# Fitting a nanobody to a bacterial ABM domain

How does a binder hold a surface where oily and charged groups lie side by side? This site on a bacterial ABM domain-containing protein combines hydrophobic strand residues, a loop, and helices studded with acids and bases. A binder has to cover the nonpolar parts without stripping water from polar groups it cannot pair.

The target sequence: MPVVLIHQGPSLTREKYEEIVGRLTGGKGRLESPSDWPVQGLLLHVAGESPQGFRVVDVWQSKDACNRFGEALGPILREVGVDDQPEIYEAHTYVSA

The starting binder, a 124-residue nanobody (VHH): QVKLEESGGGLVQAGGSLRLSCAASERLSSSAEMAWFRQAPGAEREFVAVISWSDGSTYYADSVKGRFTISRDNAKVTVYLQMNNLKREDTAVYFCAVRFFPYLSSKAEWYLYWGQGTQVTVSS

Backbone model:
């Protein structure tokens, strides 16, 4: 079952998101396909400004994939200064184009 | 990868106490959570307790509530399980586990890395 992972909070800004993407993509600076990420299993990545601030929505193919991403992401979030807790839940339904 | 090493298991009389420790090999992010599970022979792993790395908040299985206390030492990257008033049904291999986001479920499938386990045996 896919897992939905949502990052949003006052510590997350567009500028910090771009720095995080730079580190996660090994300096490429852009996420253009799932293979740009350091962990396999990304199904969907959407990032943008929401009414509550900058928001990132991931869908990961499995609990293990989501957890492996968290292991890779944690040191980067600490260094960049993003400390809000994400929202996470198992997808009940997943449909994509 | 984070590696986990449990210690503190042993033989104890019913009504007695033990304190288990689990050391992680690397610092954990604030979103991480560490948990104890246990497995009796022929049974599936059973959730015991979990602690949030961010604020130290805890959650316990009903079977151990009031008898067991999970705690942490951030500097040592170590989680503890204080087990009081031990009963024969507490006999199991106790496993430490870690996950990297604060999932709501207590099921073992939400945990990524596991320790080798430490045996706790409660004699009558």
């Amino acid at each position: 079952m896919p897992v939905v992972l949502i990052h949003q909070g006052p510590s997350l800004t567009r500028e910090k998101y771009e720095e995080i993407v730079g580190r996660l993509t090994g300096g490429k600076g852009r996420l253009e396909s799932p293979s740009d990420w350091p962990v396999q299993g990304l199904l969907l990545h959407v990032a943008g400004e929401s009414p509550q601030g900058f928001r990132v929505v991931d869908v990961w193919q499995s609990k293990d994939a989501c957890n492996r991403f968290g292991e890779a992401l944690g040191p980067i979030l600490r260094e960049v200064g993003v400390d809000d807790q994400p929202e996470i839940y198992e997808a009940h339904t997943y449909v994509s184009a | 990868q984070v590696k986990l090493e449990e210690s503190g298991g042993g033989l104890v009389q019913a009504g007695g106490s033990l304190r288990l420790s689990c050391a992680a090999s690397e610092r954990l992010s604030s979103s991480a959570e560490m948990a104890w599970f246990r497995q009796a022979p022929g049974a599936e792993r059973e959730f015991v307790a979990v602690i949030s790395w961010s604020d130290g908040s805890t959650y316990y299985a009903d079977s151990v509530k009031g008898r067991f206390t999970i705690s942490r030492d951030n500097a040592k990257v170590t989680v503890y399980l204080q087990m009081n008033n031990l009963k024969r049904e507490d006999t199991a291999v106790y496993f430490c586990a870690v996950r990297f986001f604060p999932y709501l479920s207590s099921k073992a499938e939400w945990y990524l890395y596991w320790g080798q386990g430490t045996q706790v045996t409660v004699s009558s």

All structures and binding outcomes described here are computed, not measured. Residues are numbered sequentially along each chain, without an antibody numbering scheme.

The nanobody initially makes contact mostly through its CDR3 loop, with small additions from CDR1 and the framework. Each candidate carries one replacement in the binder and is compared with the template, the best design so far.

## 1. E109Y

E109, in CDR3, rests against the target's helical K63 and forms a salt bridge with it. E109Y is predicted to lower affinity sharply.

No reliable bound structure emerges. Tyrosine removes the negative charge and adds a bulky ring, and either could be costly beside the lysine. The template stays.

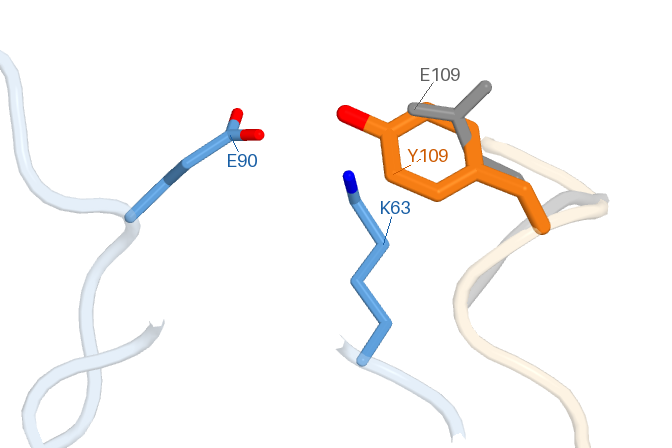
E109Y overlaid on the template's pose near target K63 and E90, with the old side chain gray, the new one orange and target residues blue. The close-ups each come from a single predicted structure, whose polar contacts are dashed; the text goes by what most predictions agree on, which may be fewer bonds.

## 2. R99L

R99, also in CDR3, only grazes the target's N67. Introduced into the template, R99L produces a large loss in predicted binding and is dropped.

The model cannot place this candidate with confidence, and so faint a contact does not explain why. The arginine may help support the loop's shape.

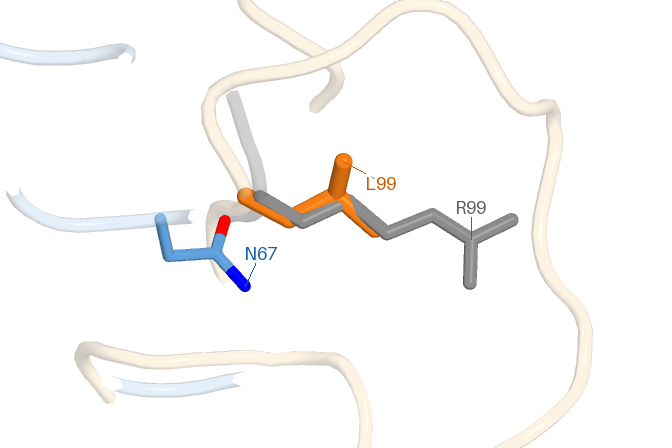
R99L beside target N67.

## 3. F101P

The binder's F101 lies between the target's strands and a helix, touching L5, H7, C66, G70, P86 and I88. With F101P, the modelled grip loosens drastically, so phenylalanine stays.

No dependable pose is found. Proline lacks the reach of a phenyl ring and restricts the backbone, so it probably leaves this largely nonpolar pocket unfilled.

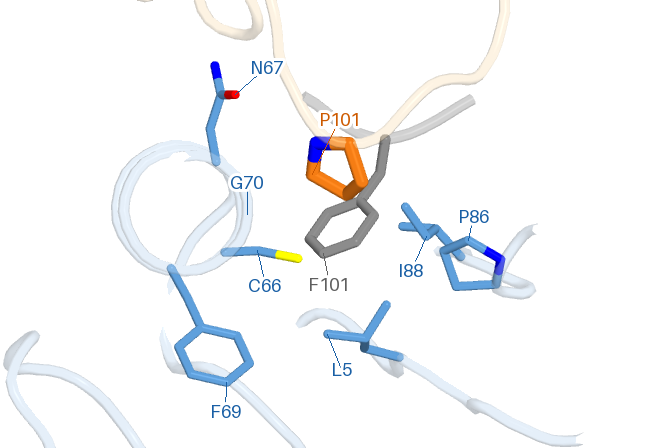
F101P among target L5, C66, N67, F69, G70, P86 and I88.

## 4. P102A

Next along CDR3, P102 sits against the target's P86 and I88. The P102A candidate is expected to bind far less tightly than the template and is set aside.

Alanine just brushes I88. The binder's W110 picks up that residue, but its Y103 loses it. The salt bridge from E109 to target K63 also disappears, as does a backbone hydrogen bond from framework V2 to target E71. Such scattered changes suggest that the binder shifts when this side chain shrinks.

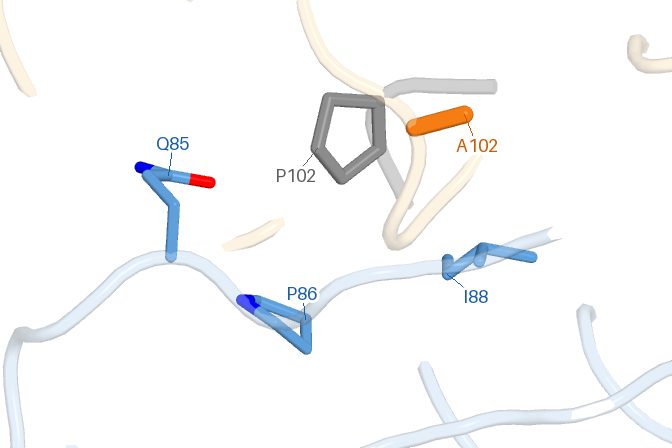
P102A near target Q85, P86 and I88.

## 5. W110L

W110 in CDR3 covers the target's V3, K63 and E90, while its backbone hydrogen-bonds to N67. If the binder acquires W110L, the complex is predicted to be much less stable.

The binding geometry becomes uncertain. Leucine is hydrophobic, but probably too small to span both strand and helix as the indole does. The template keeps tryptophan.

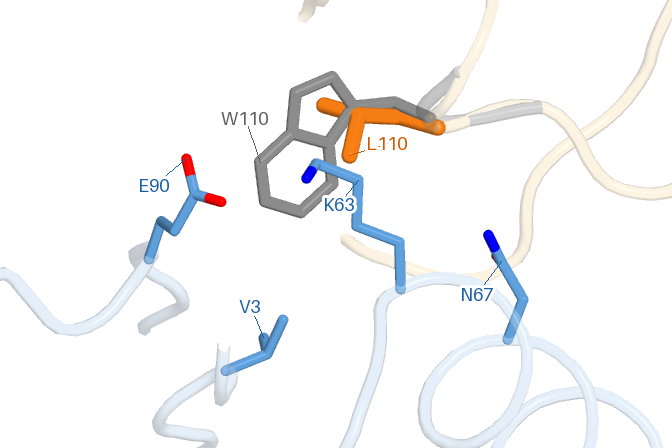
W110L overlaid on the template's pose, with target V3, K63, N67 and E90.

## 6. W110R

W110R puts a long, basic side chain in place of the ring that meets target V3, K63 and E90. Its affinity is estimated to be far below the template's, and it is discarded.

There is no trustworthy pose to inspect. Arginine could in principle pair with E90, but it would also bring positive charge near K63 and give up the broad indole surface.

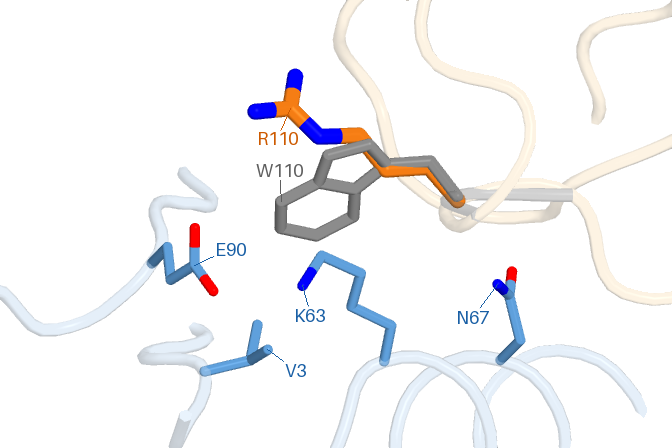
W110R superimposed on the template's pose beside target V3, K63, N67 and E90.

## 7. S29Y

In CDR1, the small S29 touches the target's helical G74. S29Y is predicted to enhance affinity and becomes the template.

Tyrosine keeps G74 and extends to P75 and R78, while the binder's S31 gains a hydrogen bond to target Q85. Glycine leaves the helix surface open, and a ring can cover it along with the neighboring proline and arginine. That extra coverage likely contributes to the gain.

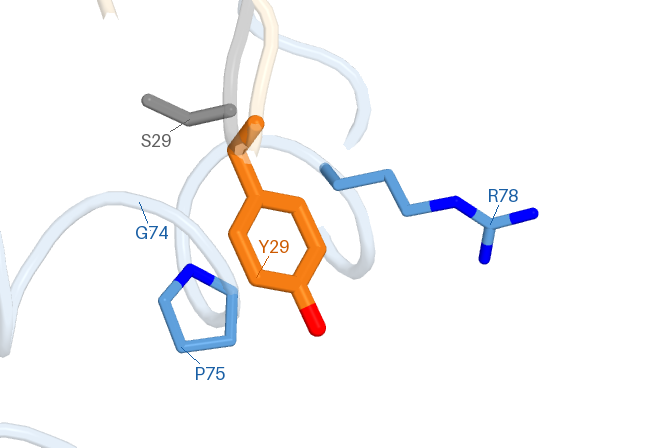
S29Y against target G74, P75 and R78.

## 8. E109N

E109N swaps the glutamate paired with target K63 for a shorter, neutral amide. In the template, it produces a loss in computed binding and is not kept.

Asparagine still touches K63, but the salt bridge is gone. Since both uncharged replacements here do worse, the charge pair probably matters beyond simple contact.

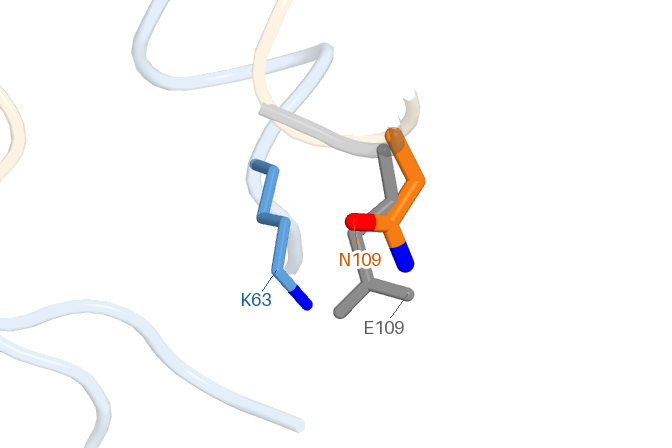
E109N next to target K63.

## 9. S31T

S31, in CDR1, hydrogen-bonds to Q85 in the target's loop. S31T adds a methyl group. The predicted grip tightens, and the template now carries S29Y and S31T.

Threonine gives up the hydrogen bond and only skims L77, Q85 and P86. Meanwhile, the binder's F101 gains contact with target F69 and L73. The benefit may therefore be indirect, coming from a better seating of that ring.

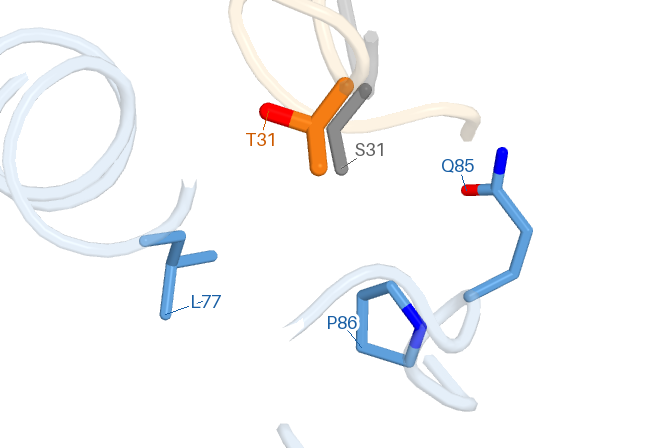
S31T near target L77, Q85 and P86.

## 10. F101L

The binder's F101 now touches target L5, C66, F69, G70, L73, P86 and I88. According to the prediction, F101L should bind less tightly than the template, which is retained.

Leucine holds only C66 and I88, and the binder's F100 stops packing against target N67. Being hydrophobic is apparently not enough, as the pocket seems to need the ring's size and shape.

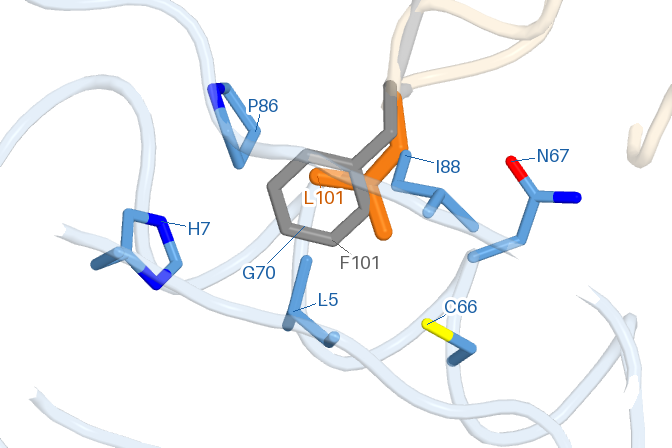
L101 and the F101 it replaces (F101L), among target L5, H7, C66, N67, G70, P86 and I88.

## 11. L112F

L112 in CDR3 nestles against D64, N67 and R68 on a target helix. With L112F in the binder, the modelled complex becomes far less stable, so leucine stays.

The candidate yields no convincing pose. A rigid phenyl ring may not fit where the smaller, branched leucine does.

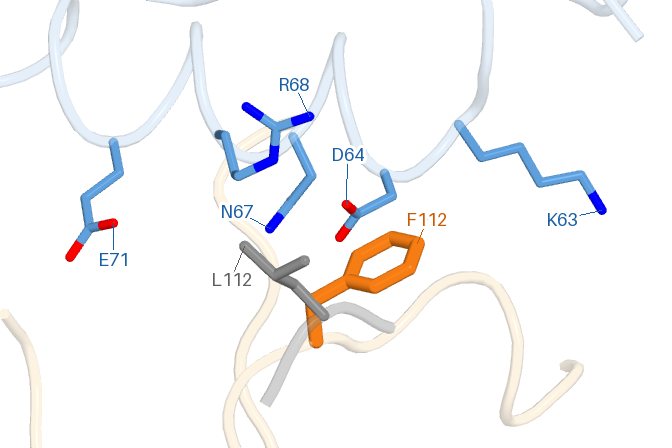
L112F beside target K63, D64, N67, R68 and E71.

## 12. L112W

L112W tries an indole in place of the leucine touching target D64, N67 and R68. Its estimated affinity is much lower than the template's, and it is passed over.

Its placement is also unresolved. The results for both aromatics suggest limited room against this helix, although neither gives a reliable structure to confirm a clash.

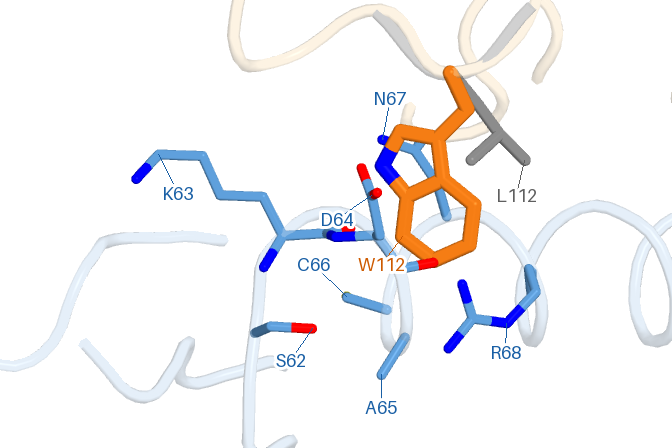
L112W laid over the template's pose along target residues S62 through R68.

## 13. W110Q

W110Q places a neutral amide where tryptophan covers target V3, K63 and E90. The calculation marks it as strongly affinity-lowering, leaving the template unchanged.

No bound arrangement is well supported. Glutamine can form hydrogen bonds, but these probably cannot make up for the lost ring surface.

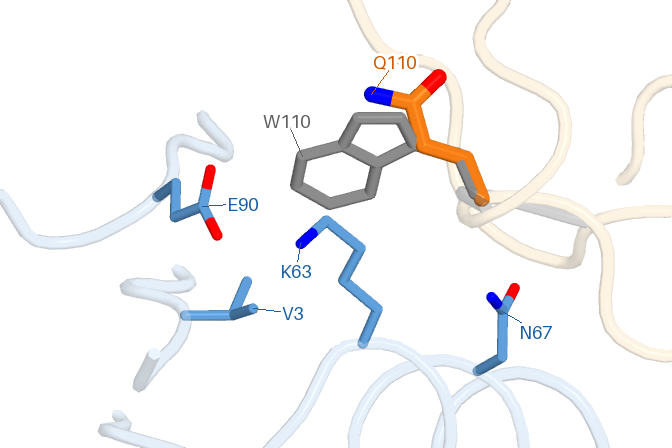
W110Q overlaid on the template's pose near target V3, K63, N67 and E90.

## 14. P102R

In the current template, P102 rests on the target's P86. Introducing P102R produces a gain in predicted binding, and it joins S29Y and S31T in the template.

Arginine makes only glancing contact with target Q85, while the binder's T31 settles against that same residue. These contacts do not fully explain the gain. Proline is evidently not essential here, though alanine fared badly in the starting design. Side-chain length or the changed CDR1 could account for the difference.

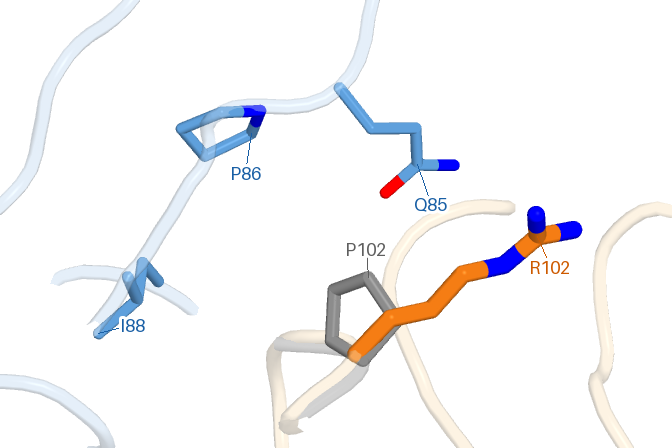
P102R near target Q85, P86 and I88.

## 15. Y29M

The binder's Y29 lies over target G74, P75 and R78. Y29M makes that side chain flexible. The computed grip loosens, so tyrosine remains.

Methionine reaches the same residues, but its CDR1 neighbors suffer. R27 leaves target R78, S30 loses a backbone hydrogen bond to target Q85, and T31 no longer packs against Q85. The rigid ring may help position the whole loop.

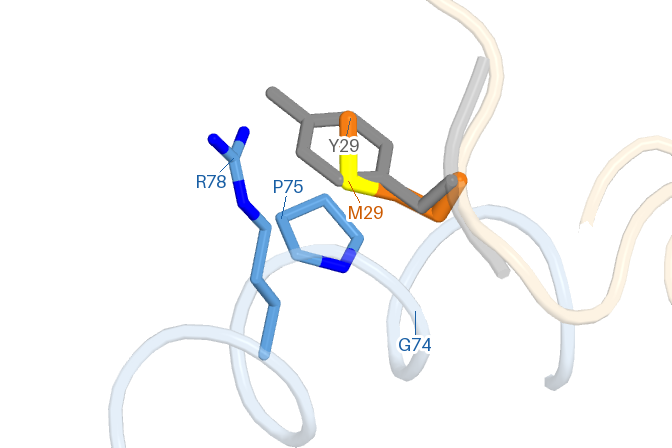
Y29M against target G74, P75 and R78.

## 16. F101M

F101M puts a flexible thioether into the target pocket where phenylalanine meets L5, C66, F69, G70, L73, P86 and I88. It is expected to bind less tightly than the template and is not adopted.

Methionine touches just C66, N67 and I88. The binder's Y103 gains target Y89 but loses its hydrogen bond to N67. In CDR1, S30 changes how it bonds to target Q85, and T31 trades Q85 for a hydrogen bond to the G70 backbone. These adjustments apparently cannot offset the emptier pocket.

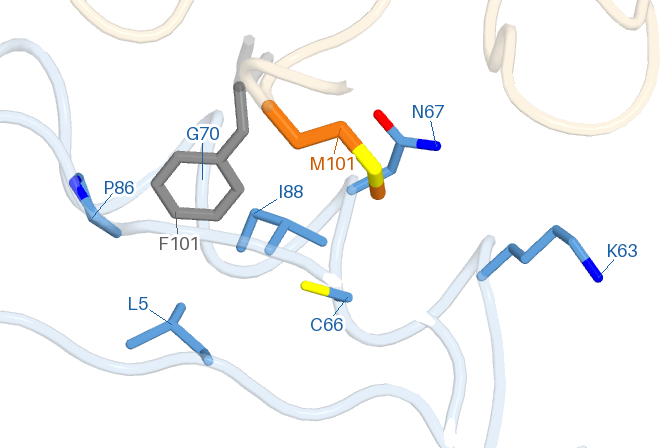
F101M among target L5, K63, C66, N67, G70, P86 and I88.

## 17. W110E

W110E substitutes an acid for the tryptophan that touches target V3, K63 and E90 and bonds to N67 through its backbone. With this replacement, the complex is predicted to be less stable, and the template stands.

Glutamate keeps K63 and the backbone bond but loses V3 and E90. Binder T31 gains target P86 and binder Y103 gains K63, while the binder's R27, T31 and F101 lose packing on R78, Q85 and F69, respectively. A pose survives here, perhaps helped by the nearby lysine or the newer template, but the indole's coverage still seems to be missed.

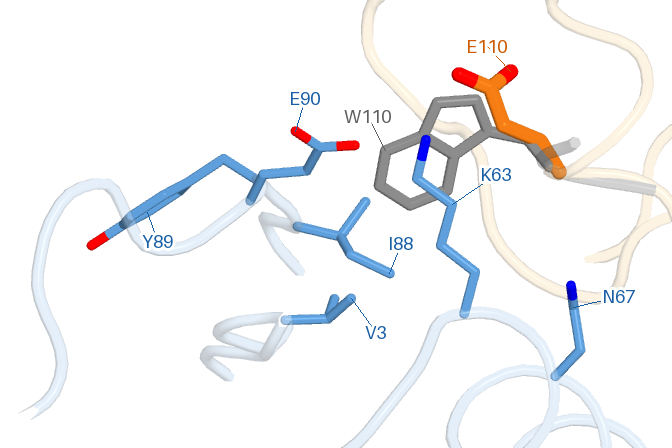
W110E near target V3, K63, N67, I88, Y89 and E90.

## What this target wants

The best design combines S29Y, S31T and P102R. It is predicted to bind far better than the starting nanobody, with a confidently modelled interface.

Its sequence: QVKLEESGGGLVQAGGSLRLSCAASERLYSTAEMAWFRQAPGAEREFVAVISWSDGSTYYADSVKGRFTISRDNAKVTVYLQMNNLKREDTAVYFCAVRFFRYLSSKAEWYLYWGQGTQVTVSS

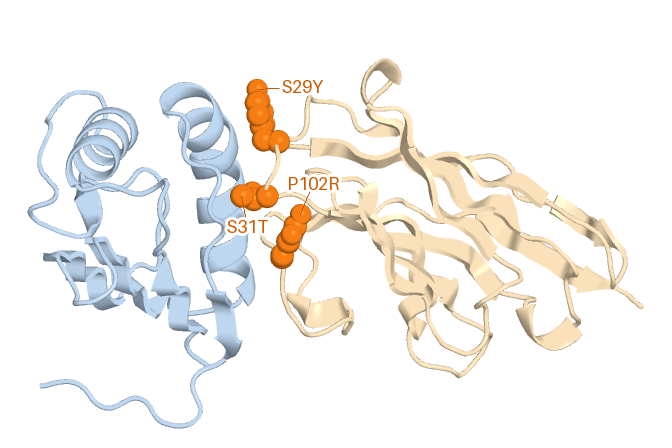
The final complex, with the target pale blue, the binder pale orange and side chains that differ from the start as orange spheres.

The predictions favor two aromatic anchors in CDR3: F101 in the pocket around target L5, C66, F69, L73 and I88, and W110 across target V3, K63 and E90. They also favor an acid at binder position 109 to pair with target K63, and a compact leucine at 112. The binder's F100, Y103 and Y113 add hydrogen bonds to target N67 or E71, though their importance is untested.

In CDR1, the models prefer tyrosine at 29 over the target's G74, P75 and R78, and threonine at 31 beside its Q85. Arginine at CDR3 position 102 is favored alongside these, for reasons that remain unclear.

The predictions argue against shrinking either anchor, neutralizing E109, putting an aromatic ring at 112 or alanine at 102, and exchanging R99 for leucine, however little of the target that arginine touches.